# Antibody changes against a Burkholderia DUF2384 domain-containing protein

Target, the DUF2384 domain-containing protein: MPIVSAQHFAAALHIDMQTLARLAHVHRNTISRLPGAESVQKYLRDALRVIRAATDISGDIRSTLFWYRNDPLPTFGYKTAEELISEGRTEDLLRYC

Starting antibody Fv, numbered sequentially along each chain: VH: EVKLVESEGGLVQPGSSMKFSCTASGFTFILSLMAWVRQVPGKGLEWVANIEGLKGNTDYLDSLKSRFIISRDNAKNILYLQMSSLKSEDTATYYCARQTTPYTLSYWGQGTTLTVSS VL: DIVMTQSQKFMSTSVGDRVSVTCKASQNVGNKLAWYQQKPGQSPKALIYSASTRQSGVPDRFTGSGSGTDFTLTINNVQSEDLAYFCQQFYENEFTFGGGTKLEIK

All structures and binding outcomes here are computed rather than measured.

## Heavy N57K

Problem: In CDR-H2, heavy Asn57 hydrogen-bonds to target Thr75. How does lysine compare?

Solution: Predicted affinity increases. Lysine gives up that bond and rests against target Pro74, whose ring may suit its long hydrocarbon stem. Heavy Tyr103 loses contact with target Pro72. This variant becomes the parent, the best design so far.

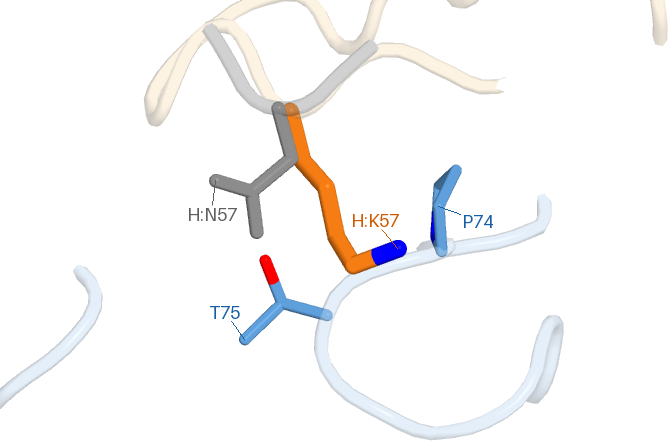
Heavy N57K, old side chain gray and new orange, with target Pro74 and Thr75 in blue. Each close-up shows one of several predicted models, with close polar atoms joined by dashes; the description keeps to bonds found in a majority of the models.

## Heavy S32M

Problem: Heavy Ser32, in CDR-H1, only grazes target Asp71. What does methionine do?

Solution: The predicted effect is positive. Methionine reaches target Phe66 and Trp67, and covering these aromatic rings plausibly outweighs the lost salt bridge between heavy Arg98 and target Asp71. The change is kept.

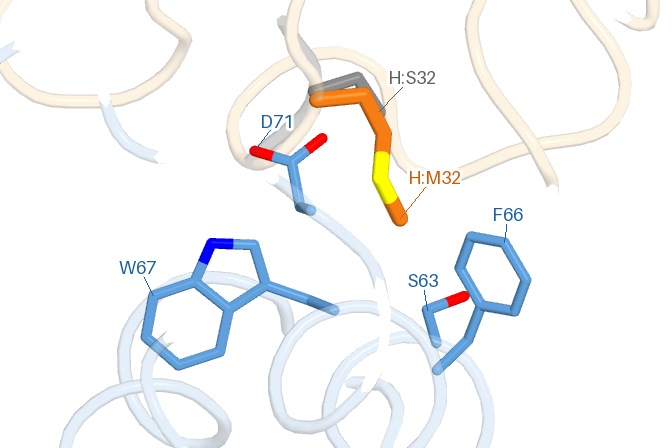
Heavy S32M with target Ser63, Phe66, Trp67 and Asp71.

## Heavy L33F

Problem: Heavy Leu33 lies against target Pro72, Pro74 and Tyr78. How does phenylalanine fare?

Solution: It is predicted to bind worse, so leucine stays. Phenylalanine retains those partners and the backbone hydrogen bond to target Asp71. Nearby contacts shift both ways, leaving no clear explanation.

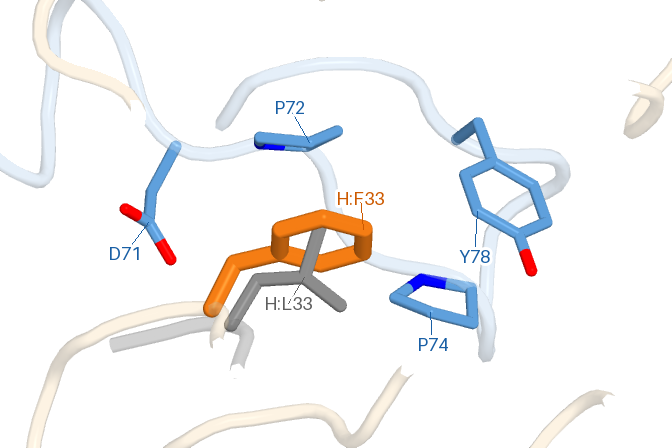
Heavy L33F with target Asp71, Pro72, Pro74 and Tyr78.

## Heavy L54E, light N93D

Problem: Heavy Leu54 touches target Ile57 and Tyr96, and light Asn93 touches target Tyr78. What if both become acidic?

Solution: Predicted affinity decreases sharply, and the parent stands. No reliable complex emerges. Burying charge against these largely nonpolar side chains could be costly, but either change might be responsible.

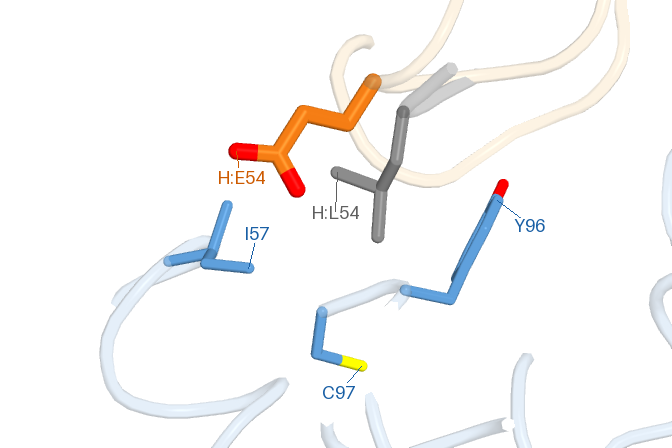
Heavy L54E with target Ile57, Tyr96 and Cys97.

## Heavy L31F, E52Y

Problem: What follows from aromatic rings at heavy 31, beside a target helix, and heavy 52, beside a target loop?

Solution: The pair is expected to hurt and is dropped. Phenylalanine touches more of the helix but loses leucine's backbone hydrogen bond to target Trp67. Tyrosine meets target Pro72 and Tyr78 but forfeits glutamate's bonds to target Thr75. The added packing may not repay those bonds.

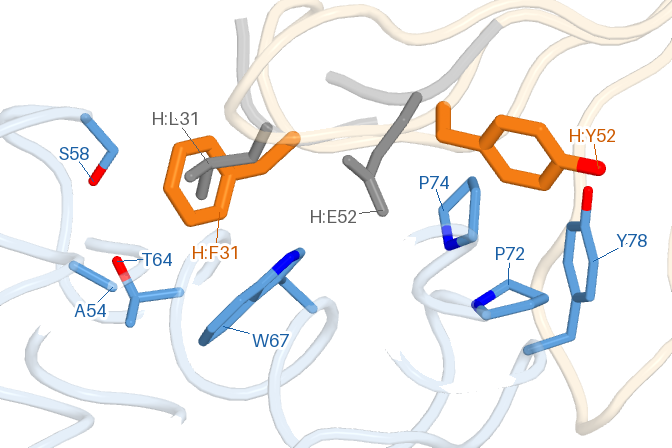
Heavy L31F and E52Y with target Ala54, Ser58, Thr64, Trp67, Pro72, Pro74 and Tyr78.

## Heavy L31P, K57G

Problem: How do proline in CDR-H1 and glycine in CDR-H2 affect binding?

Solution: A large predicted loss rules them out. Heavy Pro31 still touches target Trp67 but lacks leucine's backbone bond to it, and heavy Gly57 scarcely reaches target Pro74. Heavy Glu52 also loses its bonds to target Thr75. Both changes could contribute by reshaping their loops.

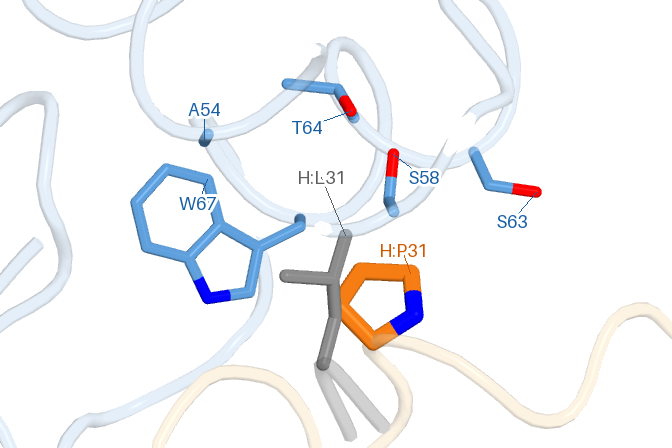
Heavy L31P with target Ala54, Ser58, Ser63, Thr64 and Trp67.

## Heavy K55L

Problem: Heavy Lys55 leans on target Tyr96. What happens with leucine?

Solution: The variant is predicted to bind much worse, so lysine remains. Leucine still touches target Tyr96, while heavy Leu33 slips off target Pro72. The contacts hardly explain so large an effect, though lysine's charge may matter.

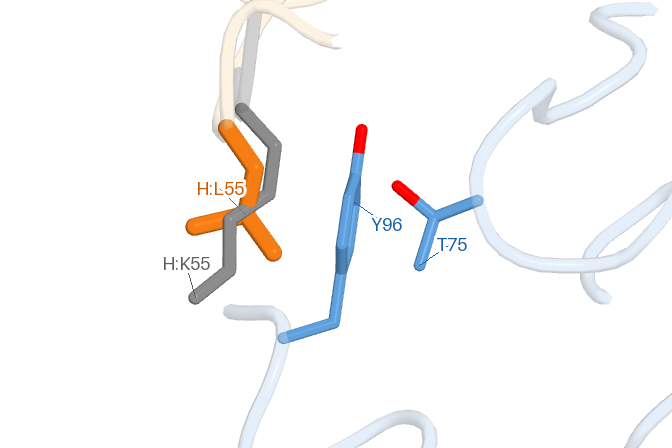
Heavy K55L with target Thr75 and Tyr96.

## Heavy R98T

Problem: Heavy Arg98, in CDR-H3, now just brushes target Phe66. What does threonine do?

Solution: Predicted affinity is about level, and the parent is retained. Threonine makes no lasting target contact, suggesting that arginine contributes little here.

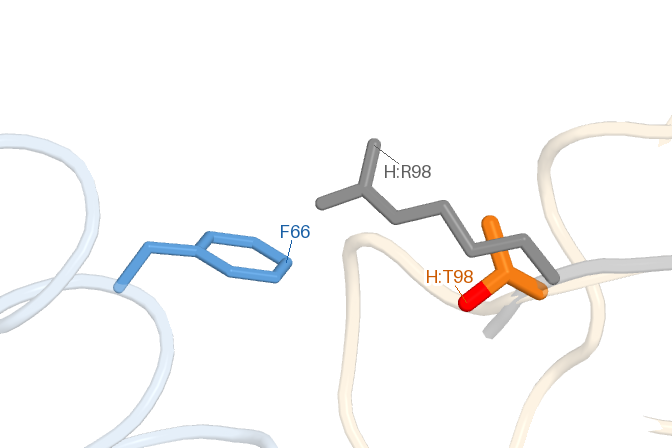
Heavy R98T with target Phe66.

## Heavy T28A, light N93S

Problem: What comes of smaller side chains in CDR-H1 and CDR-L3?

Solution: A predicted gain makes this the new parent. Heavy Ala28 loses threonine's contact with target Ser58 but hydrogen-bonds to target Ser63 through its backbone. Light Ser93 still touches target Tyr78. Heavy Leu31 gains target Thr64 and heavy Met32 gains target Ser63, suggesting a closer fit, though neither change is tested alone.

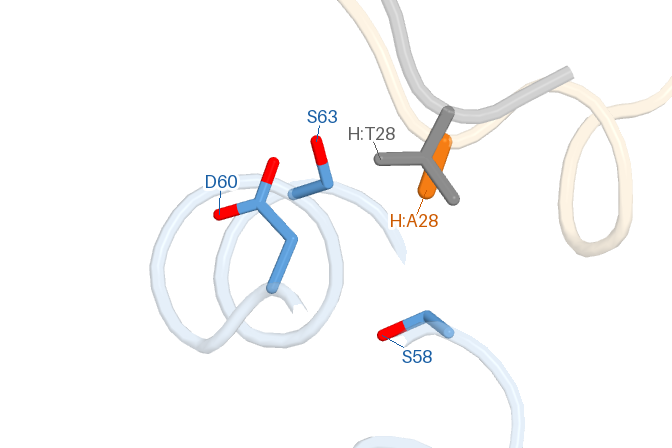
Heavy T28A with target Ser58, Asp60 and Ser63.

## Heavy D59E

Problem: Heavy Asp59 hydrogen-bonds to target Tyr78. Does a longer acid matter?

Solution: Predicted binding is essentially unchanged, so aspartate stays. Glutamate keeps the bond and adds packing against the tyrosine; either length appears workable.

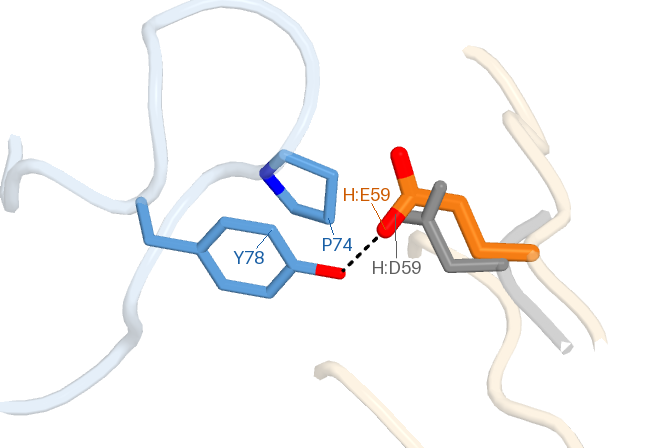
Heavy D59E with target Pro74 and Tyr78.

## Heavy F27I, L33H, K57R, light S93A

Problem: These positions face target Ser63 and the loop from Asp71 to Tyr78. How does the combination fare?

Solution: The predicted effect is strongly negative, and the variant is discarded. Its placement is too uncertain to assign contacts. Polar histidine may suit the target's prolines less than heavy Leu33 does, but no change is isolated.

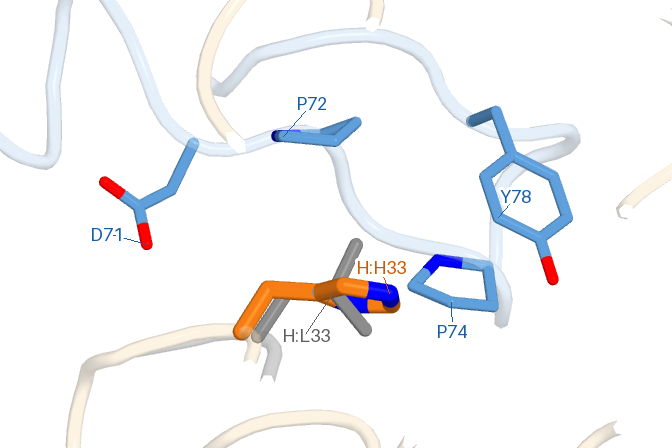
Heavy L33H with target Asp71, Pro72, Pro74 and Tyr78.

## Heavy Q99L, T100I, Y103F, light F95L

Problem: What happens when CDR-H3 becomes more hydrophobic and light Phe95 becomes leucine?

Solution: The set is expected to help and is carried forward. Heavy Leu99 and Phe103 settle against target Pro72 and Tyr78, respectively, which their predecessors only skimmed. Heavy Ile100 keeps target Phe66 and adds Asn70. Light 95 has no steady target contact either way. Fuller nonpolar packing is a plausible shared cause.

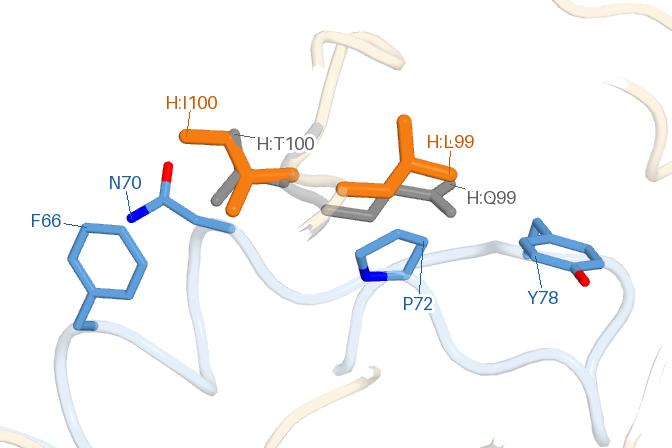
Heavy T100I and Q99L with target Phe66, Asn70, Pro72 and Tyr78.

## Heavy A28Y, L31W, N50I, K57M

Problem: How do aromatics in CDR-H1 combine with nonpolar residues in CDR-H2?

Solution: Predicted affinity decreases steeply, leaving the parent in place. The complex cannot be modelled reliably. The rings might crowd the helix around target Ser63, and isoleucine cannot reproduce heavy Asn50's hydrogen bond to target Tyr78, but individual effects are unknown.

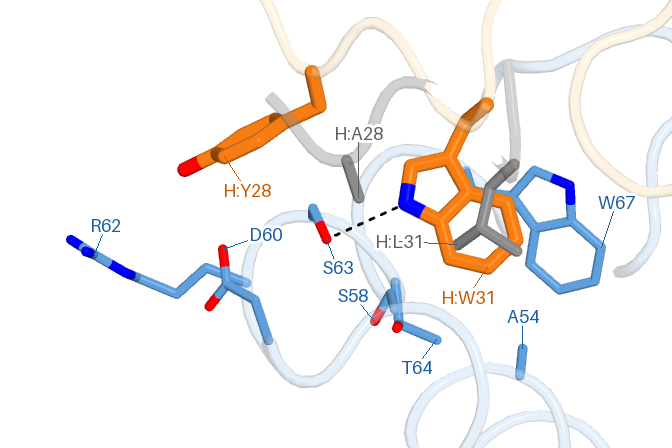
Heavy L31W and A28Y with target Ala54, Ser58, Asp60, Arg62, Ser63, Thr64 and Trp67.

## Heavy E52K

Problem: Heavy Glu52 sits among target Pro74, Thr75 and Tyr96. What does reversing its charge do?

Solution: This change alone brings a large predicted loss and is rejected. No dependable binding geometry remains. Glutamate hydrogen-bonds to both the backbone and side chain of target Thr75, probably as an acceptor, a role lysine cannot fill.

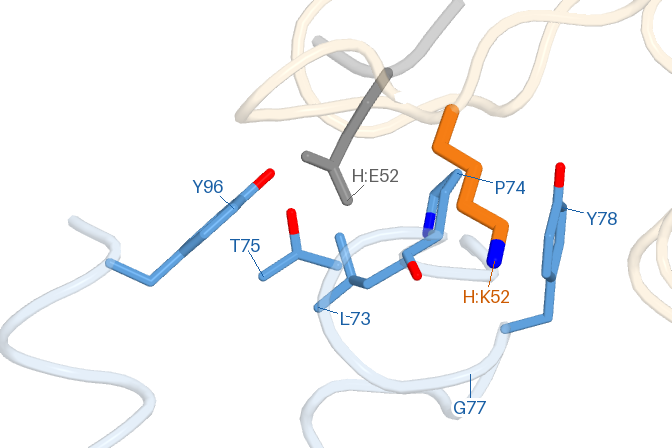
Heavy E52K, overlaid on the parent's pose, with target Leu73, Pro74, Thr75, Gly77, Tyr78 and Tyr96.

## Heavy L33I, L54G, D59N, light S93P

Problem: Heavy Leu54 covers target Ile57, Tyr96 and Cys97; the other positions meet target Tyr78. What results from these changes?

Solution: The variant is predicted to bind far worse and is set aside. Its position on the target is unresolved. Glycine removes a hydrophobic side chain, while isoleucine and proline could distort the fit around target Tyr78; the cause remains uncertain.

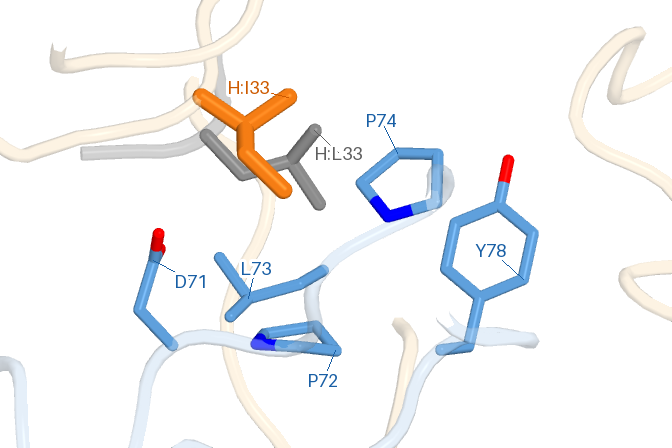
Heavy L33I with target Asp71, Pro72, Leu73, Pro74 and Tyr78.

## The resulting design

The best design carries heavy T28A, S32M, N57K, Q99L, T100I and Y103F, plus light N93S and F95L. It is predicted to bind far better than the start, with a confidently modelled interface.

Its sequence: VH: EVKLVESEGGLVQPGSSMKFSCTASGFAFILMLMAWVRQVPGKGLEWVANIEGLKGKTDYLDSLKSRFIISRDNAKNILYLQMSSLKSEDTATYYCARLITPFTLSYWGQGTTLTVSS VL: DIVMTQSQKFMSTSVGDRVSVTCKASQNVGNKLAWYQQKPGQSPKALIYSASTRQSGVPDRFTGSGSGTDFTLTINNVQSEDLAYFCQQFYESELTFGGGTKLEIK

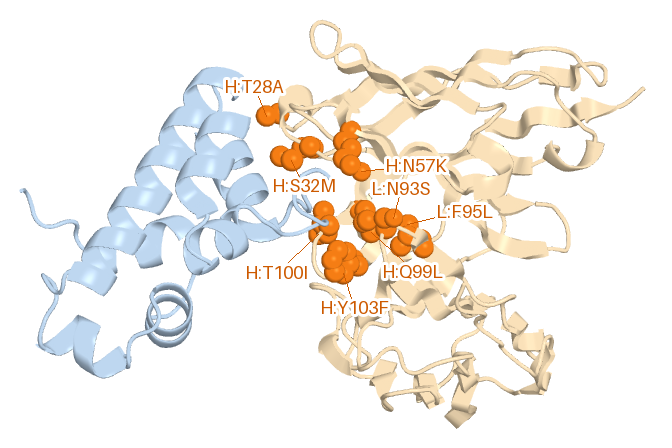
The whole complex, target pale blue and binder pale orange, with changed side chains as orange spheres.

## What this target wants

The predictions favor nonpolar coverage of target Phe66, Trp67, Pro72 and Tyr78: methionine at heavy 32, leucine at heavy 31 and 33, and probably hydrophobic residues at heavy 99, 100 and 103. In CDR-H2, they favor Glu52 bonding to target Thr75, Lys55 beside target Tyr96 and Lys57 against target Pro74. Either acid serves at heavy 59.

They disfavor lysine at heavy 52, leucine at heavy 55 and phenylalanine at heavy 33. Evidence from combined changes more tentatively supports small residues at heavy 28 and light 93, keeping heavy Leu54 and Asn50, and avoiding aromatics or proline at heavy 31.